# Nanobody variants against a Pseudanabaena MarR family transcriptional regulator

Target, a MarR family transcriptional regulator from Pseudanabaena: MDTSPTANSSLSSSIGSSIGSSIASSRISHHICANRILDVVPAVMRCIHAEVRQQKSTCLTIPQLRSLDFLKTNAGVSLAELADYLGISSASASTMIERLVQKELVTRTVDPNLKRQVILNLTASGEEHLQQVLQETSDRLADKLEQITLEQILQLINGLGELHQIFMGCGVDPRVVSPIRRISSR

Starting nanobody, numbered sequentially along the chain: EVQLQASGGGLVQAGGSLRLSCAASGSIIGIFEMAWYRQSPGKERELVAKSVYTRITYADSVKGRFTISNDAAKNTVDLQMNSLKPEDTAVYYCNAKQGGFFTGGGTVKEVWGQGTQVTVSS

Folding the sequences together gives this model.
């Protein structure tokens, strides 16, 4: 969004500034897009989080779902690592994990050979819950998208692809789980 | 978990064509990239083509000869290989990258399919 250029209403400088405006206009377009991202993305995330919270069947909070998602890609995680990831205290993480264990969504085990190291892993039930939440959320987003035409949906998909390309590496913690057996057999 | 099933390899004469297909199944929400890689004997695995939503990238050695296409409804990615050359002989692997939604895409899981042999005779 332009922050209040009055170049169109300038009395004596409008001719000279239009040539300079073509170059400045390119940089202004980047700022307009950046401001649109700042305006829209948080609103979309707020709506998505609201849809997740309305799913009473899971009874999981967003931090709990973030924990399941983190464990899906990071096997054998300590409580301290999870707390650091979530940006919360170890005491808060411990309380939250106990509830996830009680729901059988996470296992908490101790390696007897490593002495007192507590290892957290996602269960099959935890993965299934996560998938169900994502599927229902996707369905509700699709319902909202019925408000626009197919052409607009295709334009939106392309625009989202551009955003993904630009930002996919920002702040990423690259704990990538690779199948070791497949690597060794190739 | 995501599983990738690749098919379509085989033996073909130089100048010929093959179509490889890869189907993703399982917990597929969050897949943002599907790709084809290849590995010739004694060489490292290299990217052939990838698709990130609607954006497609090809290795220079295959541009104009290979075409990648997606079918989001079937969760498949195909590689049409035309004007095949003996140097295209390799094991071809399908690959997918999946982001964690609640991590904001901050965690990425990579999945490999089984290789399929493509052999181009001169």
């Amino acid at each position: 969004m332009d922050t209040s250029p009055t170049a169109n209403s300038s009395l004596s400088s409008s001719i000279g500034s239009s040539i300079g405006s073509s170059i400045a206009s390119s940089r202004i377009s980047h700022h307009i897009c950046a401001n649109r991202i700042l305006d829209v993305v948080p609103a979309v995330m707020r709506c998505i989080h609201a849809e997740v919270r309305q799913q009473k069947s899971t009874c999981l909070t967003i931090p709990q779902l973030r924990s399941l998602d983190f464990l899906k890609t990071n096997a054998g995680v300590s409580l301290a690592e999870l707390a650091d990831y979530l940006g919360i205290s170890s005491a808060s993480a411990s309380t939250m994990i106990e509830r996830l264990v009680q729901k059988e969504l996470v296992t908490r085990t101790v390696d007897p050979n490593l002495k007192r190291q507590v290892i957290l892993n996602l269960t099959a039930s935890g993965e299934e819950h996560l998938q169900q939440v994502l599927q229902e959320t996707s369905d509700r987003l699709a319902d909202k998208l019925e408000q626009i035409t197919l052409e607009q949906i295709l334009q939106l998909i392309n625009g989202l692809g551009e955003l993904h390309q630009i930002f996919m590496g920002c702040g990423v913690d690259p704990r990538v789980v690779s199948p070791i057996r497949r690597i060794s057999s190739r | 978990e995501v599983q990738l099933q690749a098919s379509g390899g085989g033996l073909v004469q130089a100048g010929g064509s093959l179509r490889l297909s890869c189907a993703a199944s399982g917990s597929i929400i969050g897949i943002f990239e599907m790709a084809w890689y290849r590995q010739s004997p004694g060489k490292e695995r290299e990217l052939v083509a990838k698709s990130v939503y609607t954006r497609i990238t090809y290795a220079d050695s295959v541009k104009g000869r290979f075409t990648i296409s997606n079918d989001a409804a079937k969760n498949t990615v195909d590689l049409q290989m035309n004007s095949l050359k003996p140097e295209d002989t390799a094991v071809y692997y399908c690959n997918a990258k999946q982001g964690g939604f609640f991590t904001g895409g901050g965690t990425v899981k990579e999945v490999w399919g089984q290789g399929t042999q493509v052999t181009v005779s001169s």

All structures and binding outcomes here are predictions, with no experimental measurements behind them.

## 1. Gly105Ser

Gly105, in the nanobody's CDR3, has no steady contact with the target. Replacing it with serine leaves predicted binding about level with the starting design, which remains the template.

The new hydroxyl hydrogen-bonds to target His164, but the pose shifts. Binder Phe102 gains target Ile62 while leaving Val52, Leu130 and Leu134, so the added bond may be offset by changes in hydrophobic packing.

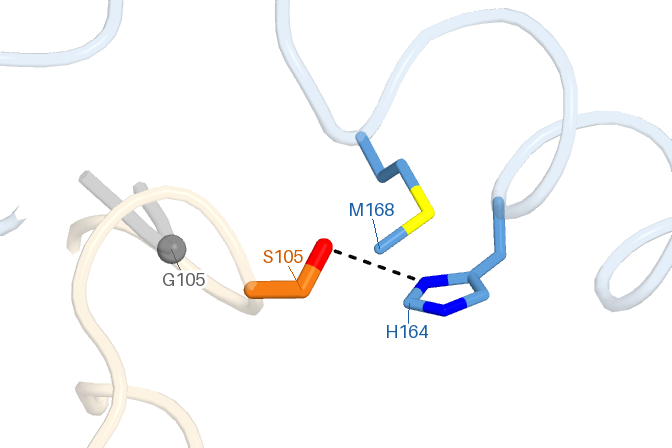
Gly105Ser beside target His164 and Met168, with the old side chain gray, the new one orange and target residues blue. Dashes in these pictures mark polar contacts in a single prediction; some don't hold up in repeat predictions, and the text doesn't count them.

## 2. Tyr53Trp and Ile56Thr

Both mutations lie in CDR2, where Tyr53 rests against target Gly161 and His164, and Ile56 makes no lasting contact. The variant scores about the same as the template and is not carried forward.

In a shifted pose, Trp53 keeps the tyrosine's partners and extends to target Leu160, while Thr56 stays off the interface. The helix surface around target Gly161 appears to accommodate a larger ring, though with no clear benefit in this pairing.

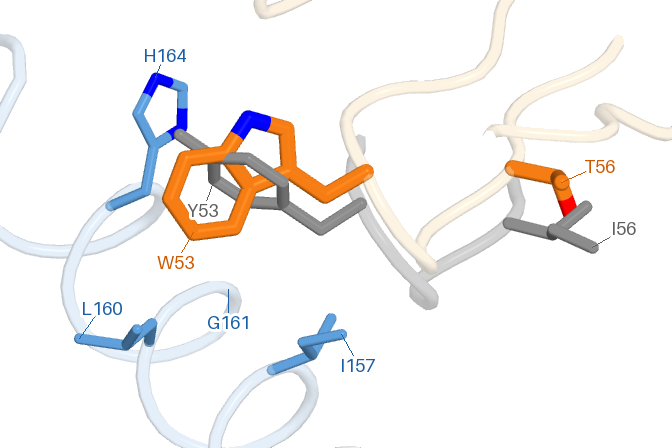
The Tyr53Trp and Ile56Thr variant, with target Ile157, Leu160, Gly161 and His164.

## 3. Ser27Lys and Thr107Pro

Ser27 in CDR1 lies against target Gln131, and Thr107 in CDR3 against target Thr73. With both mutations the nanobody is predicted to bind worse than the template.

No reliable pose emerges, so the new contacts are unknown. Proline removes a hydroxyl and a backbone NH and may constrain the loop, while lysine adds length and charge at a small polar site. Either could be responsible.

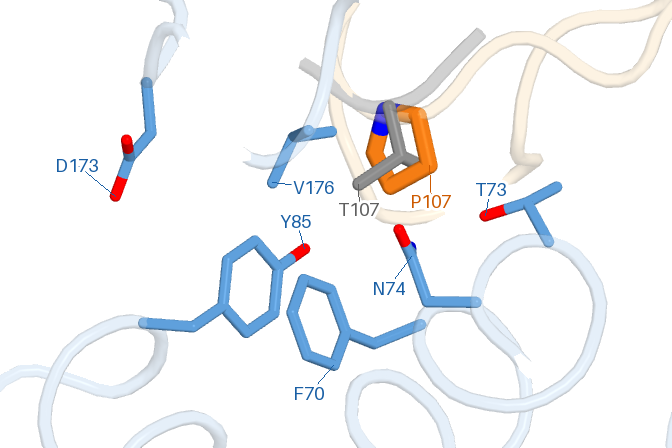
Thr107Pro with target Phe70, Thr73, Asn74, Tyr85, Asp173 and Val176.

## 4. Val108Ala

Val108 in CDR3 only grazes target Val177. Shortening it to alanine is expected to leave affinity essentially unchanged, and the template stands.

Ala108 has no persistent partner. The pose moves, with target Val52 passing from binder Phe102 to Phe101, Phe102 losing target Leu130 and Leu134, and binder Thr107 forming a hydrogen bond to target Thr73. The valine probably contributes little directly.

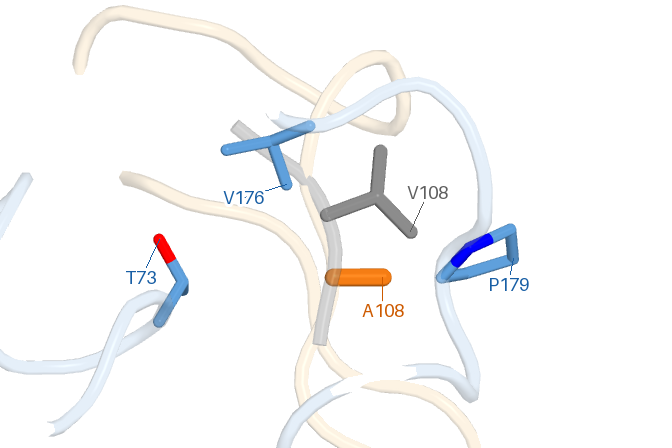
Val108Ala with target Thr73, Val176 and Pro179.

## 5. Phe102Ile

Phe102 in CDR3 sits among target Val52, Leu65, Arg66, Asp69, Leu130, Val133 and Leu134, and its backbone hydrogen-bonds to Asp69. The isoleucine variant is a poorer predicted binder than the template.

It cannot be placed on the target with confidence. Isoleucine is hydrophobic but shorter and branched near the backbone, so it probably cannot fill this largely nonpolar pocket as an aromatic ring does.

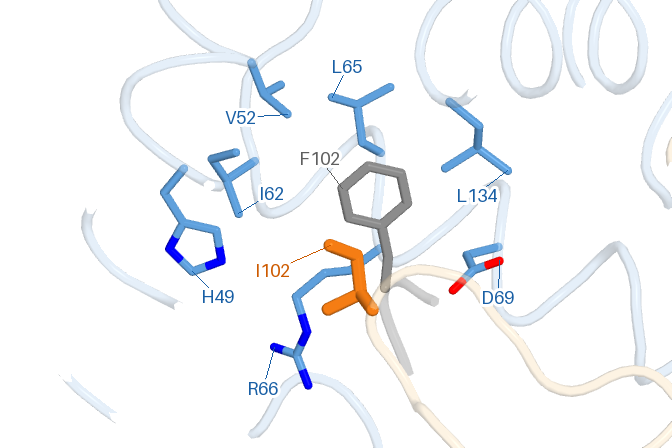
Phe102Ile amid target His49, Val52, Ile62, Leu65, Arg66, Asp69 and Leu134.

## 6. Thr54Val and Phe102Leu

Thr54 in CDR2 hydrogen-bonds to target Asn158, and Phe102 occupies the pocket around target Leu65. Exchanging them for valine and leucine gives a variant that scores below the template.

Its pose is too uncertain to interpret. Valine lacks the hydroxyl needed for the bond to target Asn158, and leucine again takes the ring out of the pocket. The result agrees with a need for aromatic bulk at position 102, but does not separate the two mutations.

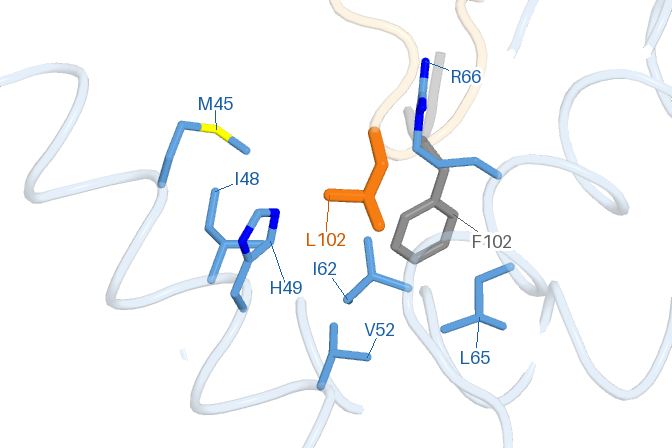
Phe102Leu with target Met45, Ile48, His49, Val52, Ile62, Leu65 and Arg66.

## 7. Thr103Phe

Thr103 in CDR3 contacts target Asp69 and Tyr85. Phenylalanine here is expected to reduce affinity, and the template is kept.

The prediction does not settle on a bound arrangement. A large nonpolar ring may crowd this site or shield the carboxylate of target Asp69, which hydrogen-bonds to the neighboring CDR3 backbone.

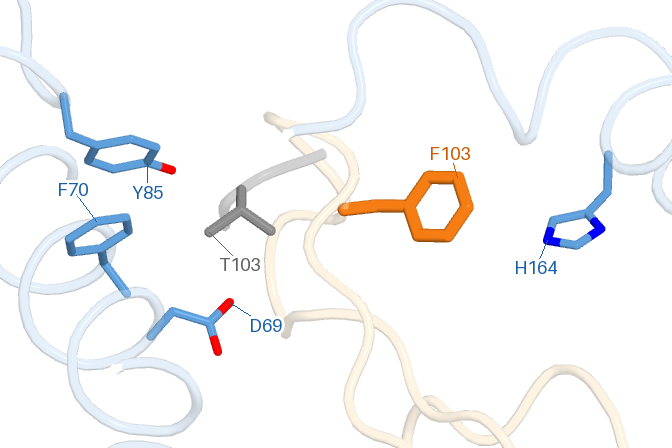
The Thr103Phe variant laid onto the template's pose, with target Asp69, Phe70, Tyr85 and His164.

## 8. Gly100Lys

Gly100 in CDR3 makes only slight contact with target Asp69. The lysine variant is predicted to bind worse than the template.

Although lysine could in principle pair with that aspartate, no dependable pose is found. The loop may need glycine's backbone freedom, or may pass too close to the target helix to admit a long side chain.

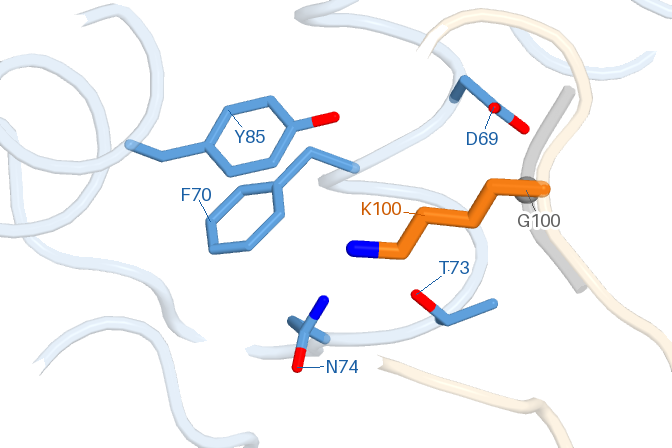
Gly100Lys with target Asp69, Phe70, Thr73, Asn74 and Tyr85.

## 9. Ile29Trp, Tyr53Trp and Val108Ser

Ile29 in CDR1 leans on target Gln135, Tyr53 covers target Gly161 and His164, and Val108 brushes target Val177. The triple variant is a better predicted binder and becomes the template.

The pose shifts, and Trp29 packs against target Leu134 while its backbone hydrogen-bonds to target Lys72. Trp53 again reaches target Leu160, and Ser108 lightly touches target Thr73. Binder Ser27 gains a hydrogen bond to target Glu127, while binder Phe102 loses target Leu130 and Leu134. Broader nonpolar coverage by the tryptophans is a plausible explanation, but no mutation is isolated, and Trp53 brought no gain in variant 2.

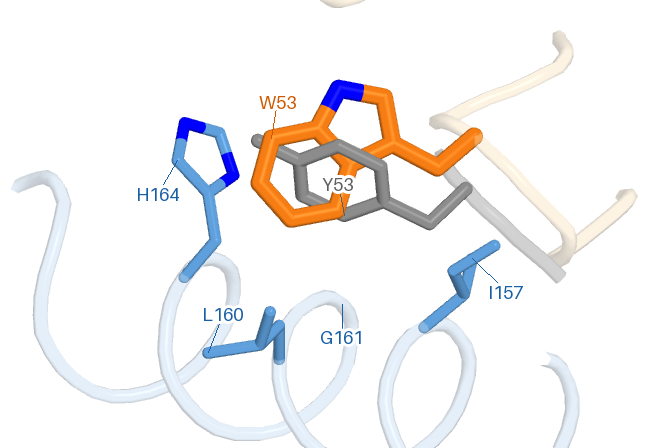
Tyr53Trp with target Ile157, Leu160, Gly161 and His164.

## 10. Phe102Trp

In the current template, Phe102 contacts target Ile62, Leu65, Arg66 and Asp69, with a backbone hydrogen bond to Asp69. Tryptophan is expected to enhance affinity greatly, and this variant becomes the template.

Trp102 preserves those interactions, regains target Leu134 and hydrogen-bonds to target His49. Nearby, binder Phe101 trades target Val52 for Met45, and binder Thr107 gains a hydrogen bond to target Asn74. The indole probably fills the pocket more completely while offering an NH to its polar histidine, a reading consistent with the poorer predictions for isoleucine and leucine.

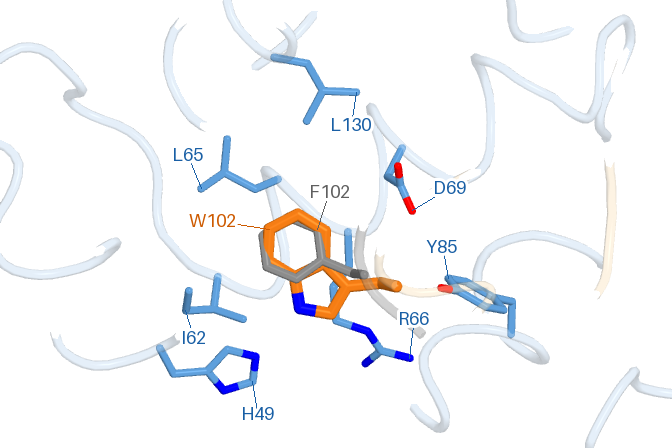
Phe102Trp amid target His49, Ile62, Leu65, Arg66, Asp69, Tyr85 and Leu130.

## 11. Gly100Leu

Gly100 now skims target Asp69 and Thr73. With leucine in its place, the variant scores far below the template.

No credible pose is obtained. Since a charged and a nonpolar replacement both fare poorly, the likely problem is added bulk or lost flexibility just ahead of the pocket-binding residues.

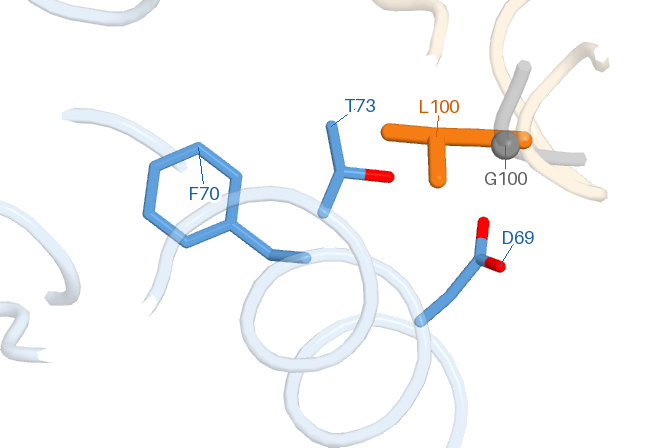
Gly100Leu with target Asp69, Phe70 and Thr73.

## 12. Gly26Glu, Trp102Phe and Thr107Val

Gly26 in CDR1 is in marginal contact with target Gln131. Trp102 fills the pocket and bonds to target His49, and Thr107 hydrogen-bonds to target Thr73 and Asn74. Together, the mutations are predicted to make binding much worse, so the template is retained.

The variant has no well-defined pose. Reversing the large gain of variant 10 probably explains much of the decline. Valine also lacks the threonine hydroxyl and glutamate adds charge, but their shares cannot be resolved.

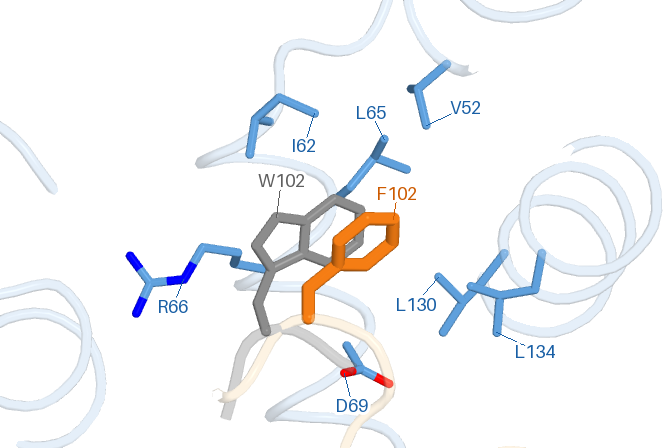
Trp102Phe with target Val52, Ile62, Leu65, Arg66, Asp69, Leu130 and Leu134.

## 13. Phe32Leu and Ser108Tyr

Phe32 in CDR1 packs against target His164 and Met168, while Ser108 only grazes target Thr73 and Pro179. This variant is a poorer predicted binder and is set aside.

Leu32 keeps target His164 but loses Met168, and binder Trp102 loses target Leu134. Despite its size, Tyr108 makes only glancing contact with target Thr73, Ile180 and Ile183. Reduced packing at position 32 may contribute, although the tyrosine cannot be excluded.

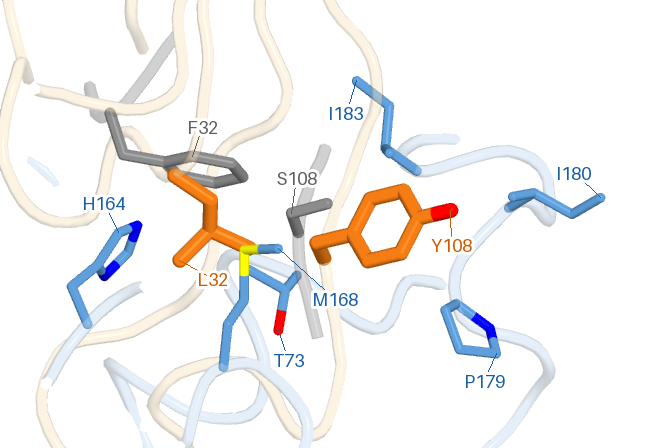
Ser108Tyr and Phe32Leu with target Thr73, His164, Met168, Pro179, Ile180 and Ile183.

## 14. Phe101Leu and Lys109Arg

In CDR3, Phe101 contacts target Met45, Ile48 and Leu134, and its backbone bonds to target Asp69. Lys109 lies along target Lys72 and forms a salt bridge with target Glu127. The double variant is predicted to bind better and is adopted as the template.

Leu101 retains the phenylalanine's contacts, and Arg109 keeps those of the lysine while adding target Thr73. The backbones of binder Gly99 and Trp102 gain hydrogen bonds to target Lys72 and Tyr85, respectively, although Trp102 leaves target Leu134 and binder Thr103 leaves Tyr85. A smaller leucine may let the loop seat more closely, or arginine may brace it better; neither is tested alone.

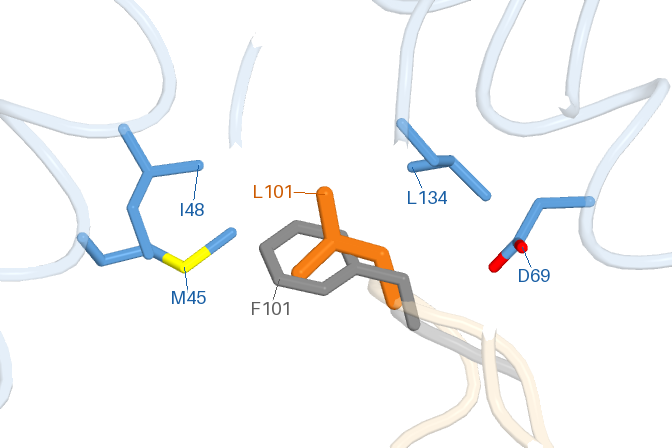
Phe101Leu with target Met45, Ile48, Asp69 and Leu134.

## 15. Gly105Ser

In this template, Gly105 just reaches target Met168. Serine makes no appreciable difference to predicted binding, and the glycine is kept.

Ser105 hydrogen-bonds to target His164 and packs against Met168. However, binder Trp102 loses its backbone bond to target Tyr85, and binder Thr107 no longer packs on target Asn74. As in variant 1, a local gain seems to be balanced by losses elsewhere in the loop.

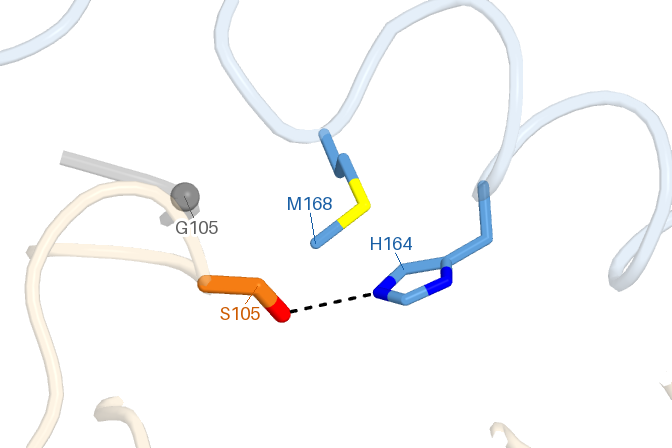
Gly105Ser with target His164 and Met168.

## Final design and the target's preferences

The best design is variant 14, which carries Ile29Trp, Tyr53Trp, Phe101Leu, Phe102Trp, Val108Ser and Lys109Arg. It is predicted to bind far better than the starting nanobody, and its interface is modelled with moderate confidence.

Final sequence: EVQLQASGGGLVQAGGSLRLSCAASGSIWGIFEMAWYRQSPGKERELVAKSVWTRITYADSVKGRFTISNDAAKNTVDLQMNSLKPEDTAVYYCNAKQGGLWTGGGTSREVWGQGTQVTVSS

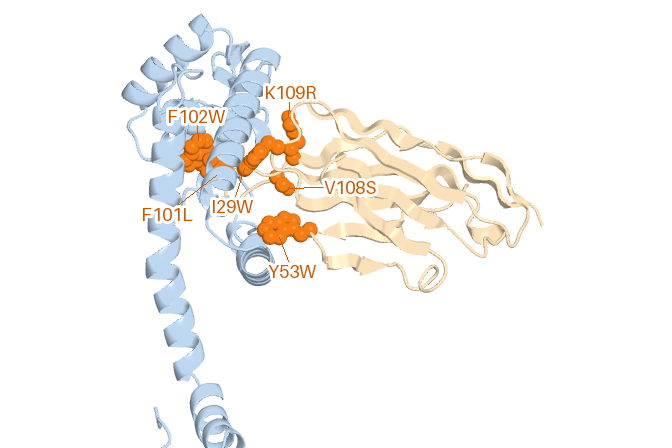
The final complex, with the target pale blue, the binder pale orange and side chains that differ from the start as orange spheres.

The predictions most clearly favor tryptophan at binder position 102, where it packs among target Met45, Ile62, Leu65 and Arg66 and hydrogen-bonds to His49. Beside it, position 101 accepts leucine or phenylalanine against target Met45, Ile48 and Leu134. Target Asp69 holds this stretch of CDR3 through its backbone, and glycine at 100 and threonine at 103 are preferred to the larger residues tried.

Support for the surrounding positions comes from combined mutations and is less certain. The favored design places aromatic rings at binder positions 29, 32 and 53, against target Leu134, Met168 and the Leu160 to His164 surface, respectively. It also has threonine at 107 bonding to target Thr73 and Asn74, and a positive side chain at 109 paired with target Glu127.

The predictions argue against smaller aliphatic residues at binder position 102, added bulk at 100 or 103, and, more tentatively, removing the hydroxyl at 54 or 107. An extra hydrogen bond from position 105 brings no predicted advantage, so a new contact is best weighed against what the rest of the loop gives up.